# Mutating an antibody against a radical SAM extension domain

The target is the radical SAM C-terminal extension domain-containing protein from Draconibacterium halophilum.

Target sequence: MDAINATAKRGIYTGAHLILGLPGESRETILAHADKMNELPITALKLHQLQLVKGTIMAKQMKTNPEWFQFYTADEYIDLTVDFIERLSPDIAIERFVSQSPKDLLISPDWGLKNFEFVAKVEKRLEERGTWQGKLRAKNE

Starting antibody Fv, numbered sequentially along each chain: VH: EVQLVESGGGLVQPGGSLRLSCAASEFTFEYIEISWVRQAPGKGLEWVSVIYLVGQKRYADSVKGRFTISRDSSKNTLYLQMNSLRAEDTAVYYCARDDDDDDKEYWGQGTLVTVSS VL: DIQMTQPPSPLFASVGDRVTITCRASQSIFNLLAWYQQKPGKAPKLLIYKASTLDSGVPSRFSGSGSETEFTLTISSLQPDDFATYYCQQQISGLWTFGQGTKVEIK

Modelled complex:
């Protein structure tokens, strides 16, 4: 998703929306987005998972090029999220970890979790791994 | 149905302290974004403070250093500790939340704080 | 910090008038703008979010438009129940900033 990044490049800063795991992004590329967010003068961030929704261009692309898409289980996405926020500055507040789509329109992923339930699982995983937001932040000296 | 109820307002002298509470029925405050907003008599709405999903906090410049937002998930209650109160802090204080699941914002009915000698 | 500016109050109008209220943001907020209605002694009521989406139960005479820095709330035919104060609010990044309000009063 490039609209949020393009806006940030123009110096329009107060918050950002970021999709973790656009089609074709490696795990390394996804995690490197945290370093980019840390360089921006943003105060808050909304995270979104990649969602396949009926009637979208992306849903059509999935039918013709399914190999472009990777969807996570909830557990896998929780780990990706923890890896991402370990690199994210603690000065950036997280306003959202996941998005919701209408259940009858959502093709994938459907984890059966409300947003607060997902956040609780992320917090538990942070505790289990002995980690926290910003622990692995890349430092510019 | 979600309901937010503020309490703890009252009359206090300048330099005094008050602690406001915001309680929800049928809903947990843990892992949600929720704010305090105030309105002085005859004036507009002024954002005061927010607590984010995992406990990060922000304050308006007018209250920074004097007010502290917090929540107690075991009591399902949001607090605003107000210290070093000034006459300018006289207002109706609302708690308000954004419900990520339905994209709606919910407001309480407000509690009046009067700072006067 | 993002500043939200509304025109000076009051705005005088009669029942049946088309009423337009503007709101300017000091920097782009995309379409992340809400409109609230407030009557004396009541909590604010959400009318419009994401600049143009009506909240559930809001009469269709209300509409919103605009993006980036310039936004408009329109009441197509003012009703007696619509005399109130209207606030715009930016919703980018969860920091809530309100305009100073525009009061619609009987002409």
């Amino acid at each position: 998703m490039d609209a949020i990044n393009a806006t940030a490049k123009r110096g329009i800063y107060t918050g950002a929306h970021l999709i973790l795991g656009l089609p074709g992004e490696s795990r390394e590329t996804i995690l490197a987005h945290a370093d980019k967010m840390n360089e921006l003068p943003i105060t808050a961030l909304k995270l979104h998972q990649l969602q396949l929704v009926k009637g979208t261009i992306m849903a059509k692309q999935m039918k013709t090029n399914p190999e472009w898409f990777q969807f996570y289980t909830a557990d896998e996405y929780i780990d990706l999220t923890v890896d991402f926020i370990e690199r994210l500055s603690p000065d950036i507040a997280i306003e959202r970890f996941v998005s919701q789509s209408p259940k009858d329109l959502l093709i994938s992923p459907d984890w059966g979790l409300k947003n607060f339930e997902f956040v609780a699982k992320v917090e538990k995983r942070l505790e289990e791994r002995g980690t926290w937001q910003g622990k692995l932040r890349a430092k510019n000296e | 149905e979600v309901q937010l109820v503020e309490s703890g307002g009252g009359l206090v002298q300048p330099g005094g302290s008050l602690r406001l509470s915001c309680a929800a029925s049928e809903f947990t405050f843990e892992y949600i974004e929720i704010s305090w907003v105030r309105q002085a008599p005859g004036k507009g709405l002024e954002w005061v403070s927010v607590i984010y999903l995992v406990g990060q906090k922000r304050y308006a410049d007018s209250v920074k250093g004097r007010f502290t937002i917090s929540r107690d998930s075991s009591k399902n209650t949001l607090y605003l500790q107000m210290n070093s109160l000034r006459a300018e802090d006289t207002a109706v204080y609302y708690c308000a939340r954004d419900d990520d699941d339905d994209d709606k914002e919910y407001w309480g009915q407000g509690t009046l704080v009067t700072v006067s000698s | 910090d993002i500043q939200m500016t509304q025109p000076p109050s009051p705005l005088f109008a009669s029942v049946g008038d088309r009423v337009t209220i503007t709101c300017r943001a000091s920097q782009s907020i995309f379409n992340l703008l809400a409109w609230y209605q407030q009557k004396p002694g009541k909590a604010p009521k959400l009318l419009i979010y994401k600049a143009s989406t009506l909240d559930s139960g809001v009469p269709s005479r209300f509409s919103g438009s605009g993006s980036e820095t310039e936004f408009t709330l329109t009441i197509s035919s003012l009703q007696p129940d619509d005399f109130a104060t209207y606030y715009c609010q930016q919703q980018i990044s969860g920091l809530w900033t309100f305009g100073q309000g525009t009061k619609v009063e009987i002409k």

All structures and binding effects here are predicted by computation, not measured.

## Heavy aspartate 100 to glycine, light leucine 95 to isoleucine

Does this candidate improve on the start? Yes, it is predicted to bind better. The start has no reliable placement, but now heavy Gly100 hydrogen-bonds through its backbone to target Asn115, and light Ile95 rests against target Tyr13. Either mutation could be responsible, and the candidate becomes the reference.

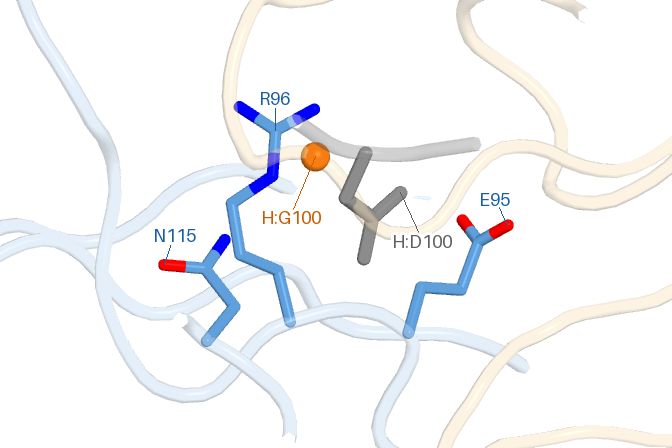
Heavy aspartate 100 to glycine near target Glu95, Arg96 and Asn115, with the old side chain gray, the new orange and the target blue. Only one of the repeated predictions is pictured each time, with dashes for its possible hydrogen bonds; the description keeps to bonds found in a majority of the models.

## Light glycine 94 to arginine

What happens to binding? It is severely impaired in the prediction, and the reference stays. Light Gly94 grazes target Ala44 and Glu95, whereas the arginine candidate finds no dependable placement. The loop may lack room for a long side chain, or need glycine's flexibility.

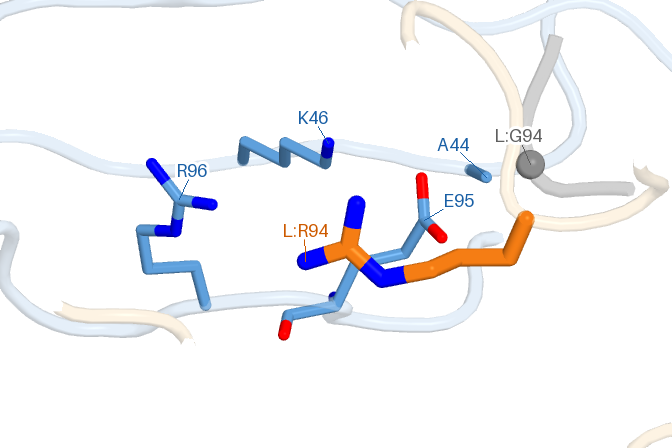
Light glycine 94 to arginine, overlaid on the earlier pose near target Ala44 and Glu95.

## Heavy glycine 100 to serine; light serine 28 to valine, leucine 32 to glutamine, serine 93 to phenylalanine

Should we expect binding to change? Yes, much for the worse, so all four are dropped. In the reference, heavy Gly100 bonds to target Asn115, light Leu32 leans on target His17, and both light serines make glancing contacts. The candidate cannot be placed with confidence, and no single mutation can be blamed.

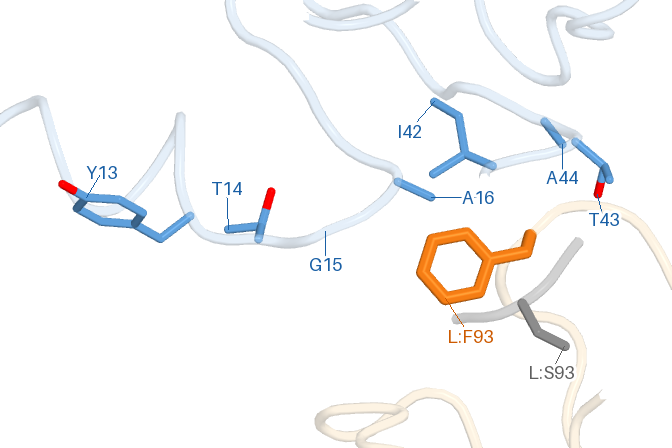
Light serine 93 to phenylalanine near target Tyr13, Thr14 and Gly15.

## Light isoleucine 92 to glutamate

Is this a better, worse or equivalent binder? It is predicted to be far better, and becomes the reference. Light Ile92 only brushes target Gly15 and Ala16, while glutamate hydrogen-bonds to target His17, which probably prefers a polar partner. Light Leu32 loses its His17 contact, but heavy Gln56 gains a hydrogen bond to target Gln133, and the light Gln91 backbone gains one to target Lys46.

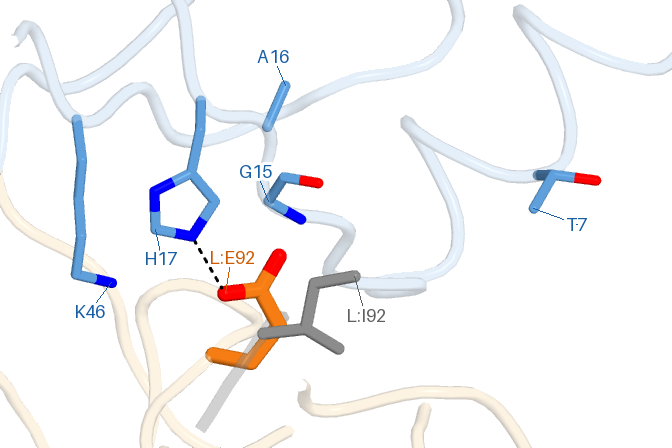
Light isoleucine 92 to glutamate near target Gly15, Ala16 and His17.

## Heavy isoleucine 32 to phenylalanine, isoleucine 34 to methionine, valine 54 to leucine; light glutamine 91 to aspartate

Do these mutations disrupt association? No, modelled association is promoted, giving a new reference. Heavy Phe32 packs against target Phe116, which isoleucine hardly reached. Heavy Leu54 replaces valine's faint contacts with packing against target Ile85, Phe97 and Leu126. Heavy position 34 has no lasting contact either way.

Light Asp91 keeps the backbone bond to target Lys46 but brings negative charge near target Glu95, against which heavy Glu33 stops packing. Fuller hydrophobic contact plausibly outweighs these costs, though no mutation is isolated.

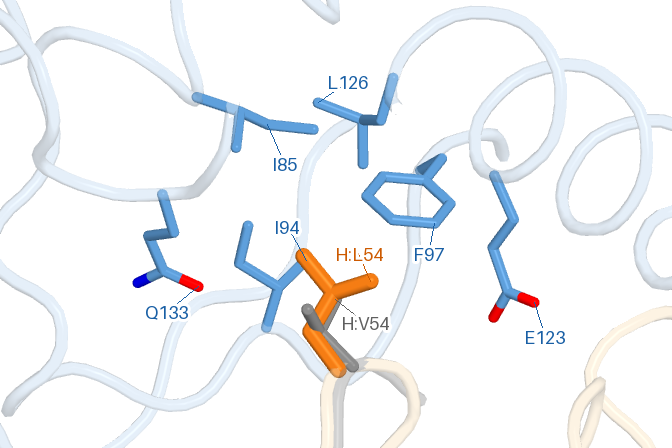
Heavy valine 54 to leucine near target Ile85, Phe97 and Leu126.

## Light serine 28 to glutamine, serine 93 to lysine

Is this an improvement over the reference? No, predicted binding is on par, and neither mutation is kept. Light position 28 stays clear of the target, and light Lys93, like serine, merely skims target Tyr13, Thr14 and Gly15.

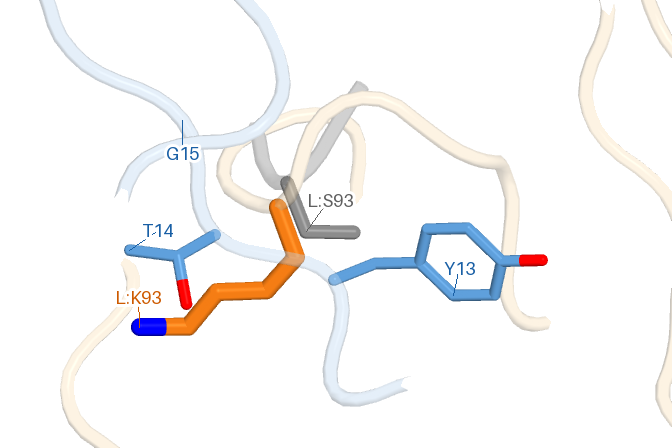
Light serine 93 to lysine near target Tyr13, Thr14 and Gly15.

## Heavy aspartate 101 to serine

How does binding respond? Computed binding is essentially unchanged, so aspartate stays. It packs against target Gln100, Lys114 and Asn115, while serine offers a hydrogen bond to Asn115, apparently an even trade.

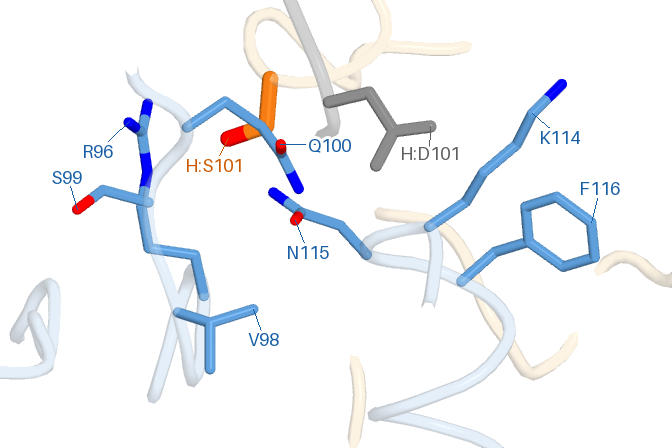
Heavy aspartate 101 to serine near target Gln100, Lys114 and Asn115.

## Heavy aspartate 103 to tyrosine

Should we expect binding to shift? No, it stays about level, and the reference stands. Aspartate's salt bridge with target Arg96 gives way to a tyrosine that hydrogen-bonds to Arg96 and lies against it and target Lys46. The heavy Gly100 backbone also bonds to Arg96, and heavy Glu33 packs against target Glu95 again. These gains may only offset the lost charge pair.

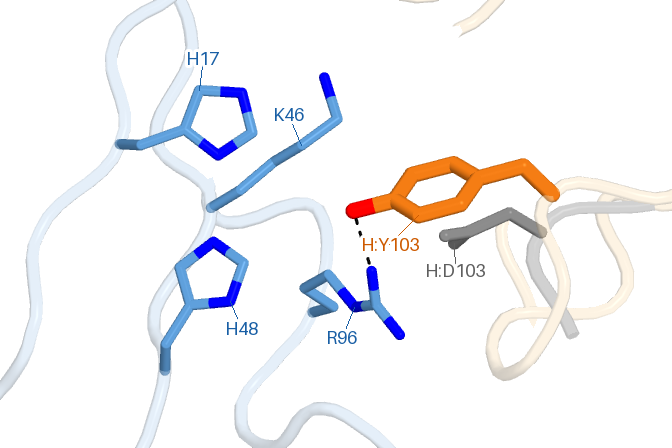
Heavy aspartate 103 to tyrosine near target Lys46 and Arg96.

## Light serine 93 to alanine

Is the binder better, worse or equivalent? It is equivalent in the model, and serine remains. Alanine makes the same faint contacts around target Tyr13 and Ala44, suggesting that the hydroxyl contributes little.

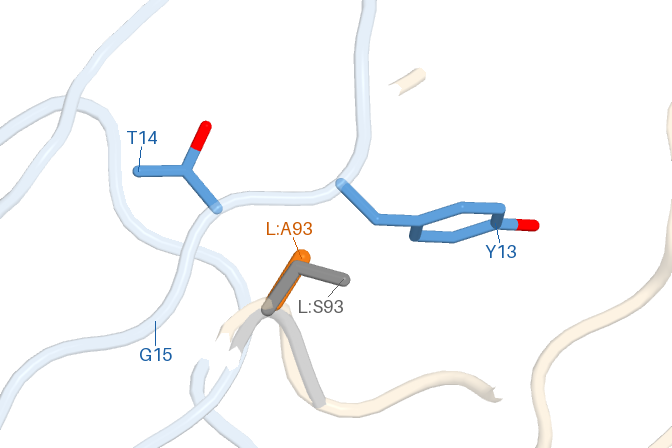
Light serine 93 to alanine near target Tyr13, Thr14 and Gly15.

## Heavy glutamate 30 to serine, tyrosine 31 to methionine

Is association disrupted? No, it is predicted to be about the same, and the reference holds. Heavy Ser30 replaces a like-charge contact with target Glu123 with a hydrogen bond, and heavy Asp101 gains a bond to the target Gln100 backbone. Heavy Met31 keeps tyrosine's packing against target Phe116 and Ala120 but loses Val119 and Glu123. Gains and losses may cancel.

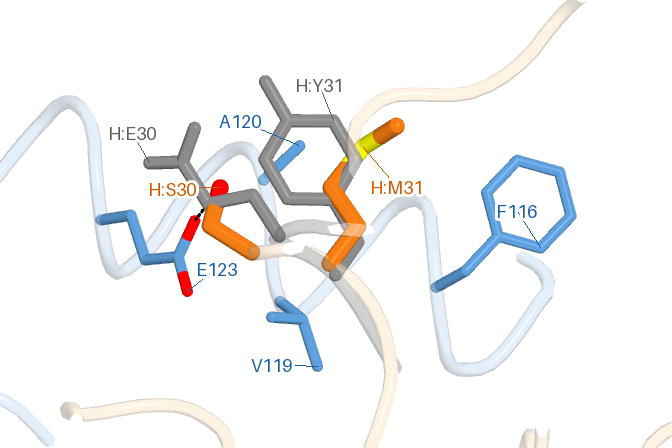
Heavy glutamate 30 to serine and tyrosine 31 to methionine near target Phe116, Val119, Ala120 and Glu123.

## Heavy tyrosine 59 to asparagine, aspartate 101 to asparagine

Does this pair beat the reference? No, predicted binding is comparable, and the pair is set aside. Heavy position 59 bonds to target Tyr13 through its backbone, which asparagine preserves. Heavy Asn101 retains only the target Gln100 contact, again suggesting that aspartate is dispensable there.

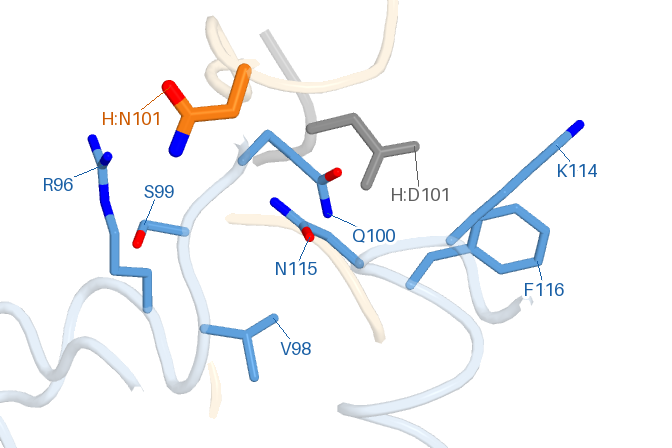
Heavy aspartate 101 to asparagine near target Gln100, Lys114 and Asn115.

## Heavy tyrosine 31 to isoleucine, glutamate 33 to tyrosine, tyrosine 52 to isoleucine; light phenylalanine 30 to asparagine

What becomes of binding? The prediction is sharply impaired, with no trustworthy placement, so the reference stays. There, heavy Tyr31 covers the target helix around Phe116, heavy Tyr52 lies against target Ala93 and Glu95, heavy Glu33 sits near that glutamate, and light Phe30 grazes target His17. Lost aromatic packing or crowding by heavy Tyr33 could be at fault, but the causes cannot be separated.

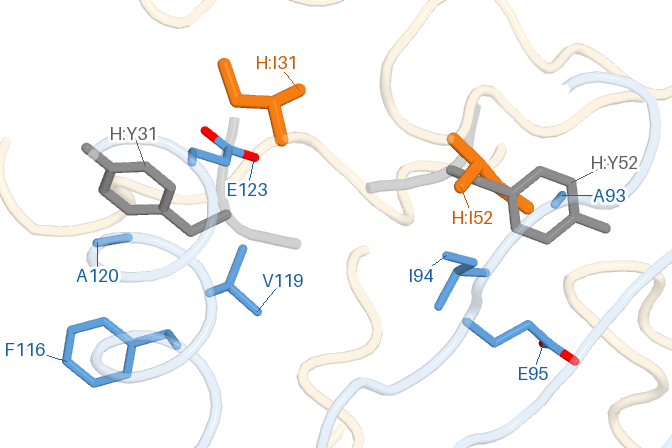
Heavy tyrosine 31 and tyrosine 52 to isoleucine, overlaid on the earlier pose near target Ala93, Glu95 and Phe116.

## Heavy glutamine 56 to asparagine, aspartate 98 to lysine

Should we expect binding to stay intact? Yes, roughly, and neither mutation is adopted. The shorter heavy Asn56 keeps its contacts with target Pro90 and Ala93 but loses hydrogen bonds to the Ile92 backbone and Gln133. Heavy Lys98 puts positive charge near target Lys46, where aspartate had no lasting contact. Heavy Leu54 gains packing against target Glu123, but the contacts do not clearly explain the tie.

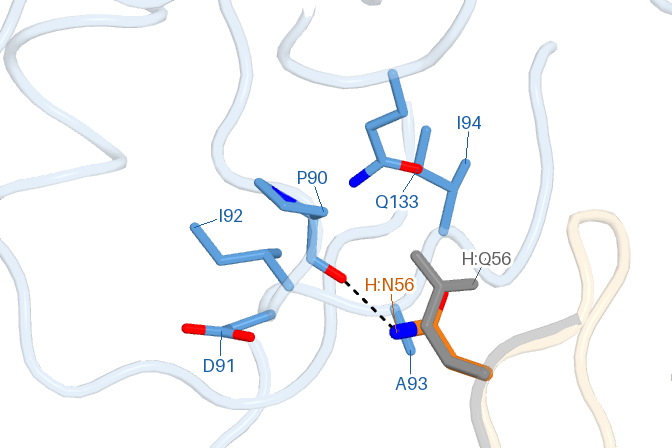
Heavy glutamine 56 to asparagine near target Pro90, Ile92 and Gln133.

## Heavy aspartate 98 to glycine, light lysine 50 to tyrosine

Is this candidate better, worse or equivalent? Its computed binding is equivalent, so the reference remains. Heavy position 98 stays off the target. Light Tyr50 exchanges lysine's slight touch on target Gln100 for a hydrogen bond to target Arg96, without evident benefit.

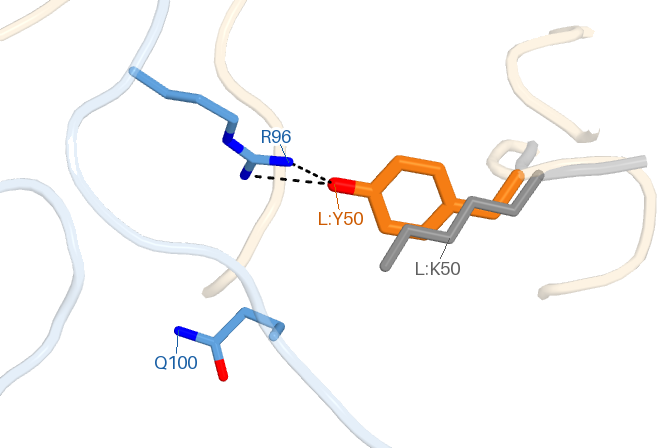
Light lysine 50 to tyrosine near target Arg96 and Gln100.

## What the target wants

The best design carries heavy Phe32, Met34, Leu54 and Gly100 with light Asp91, Glu92 and Ile95. It is confidently placed and predicted to bind far better than the start.

Final sequence: VH: EVQLVESGGGLVQPGGSLRLSCAASEFTFEYFEMSWVRQAPGKGLEWVSVIYLLGQKRYADSVKGRFTISRDSSKNTLYLQMNSLRAEDTAVYYCARDDGDDDKEYWGQGTLVTVSS VL: DIQMTQPPSPLFASVGDRVTITCRASQSIFNLLAWYQQKPGKAPKLLIYKASTLDSGVPSRFSGSGSETEFTLTISSLQPDDFATYYCQQDESGIWTFGQGTKVEIK

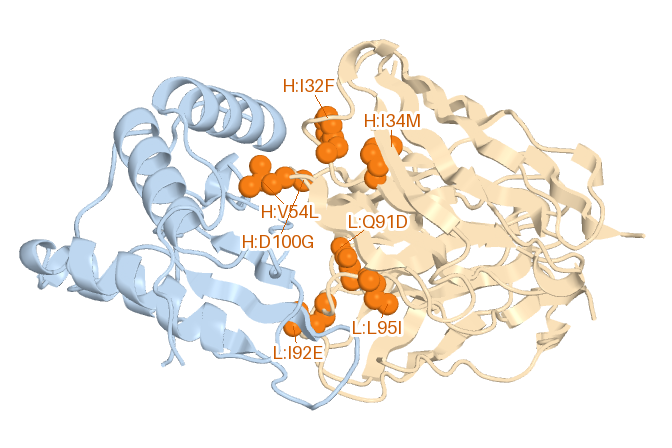
The final complex, with the target pale blue, the binder pale orange and side chains that differ from the start as orange spheres.

The predictions most clearly favor a hydrogen-bond partner for target His17, supplied by light Glu92. With less certainty about individual contributions, they favor hydrophobic side chains at heavy 31 and 32 against target Phe116, at heavy 53 and 54 around target Phe97, and at light 95 against target Tyr13. Heavy Tyr52 and Gly100 are prudent to keep.

Polar contacts complete the modelled interface: heavy Gln56 and Arg58 bond to the target backbone, and heavy Asp103 pairs with target Arg96, though tyrosine serves about as well. Heavy 98 and 101 tolerate several residues, and light 93 accepts alanine or lysine. The predictions argue against arginine at light 94, and caution against replacing several contacting residues at once with very different chemistry.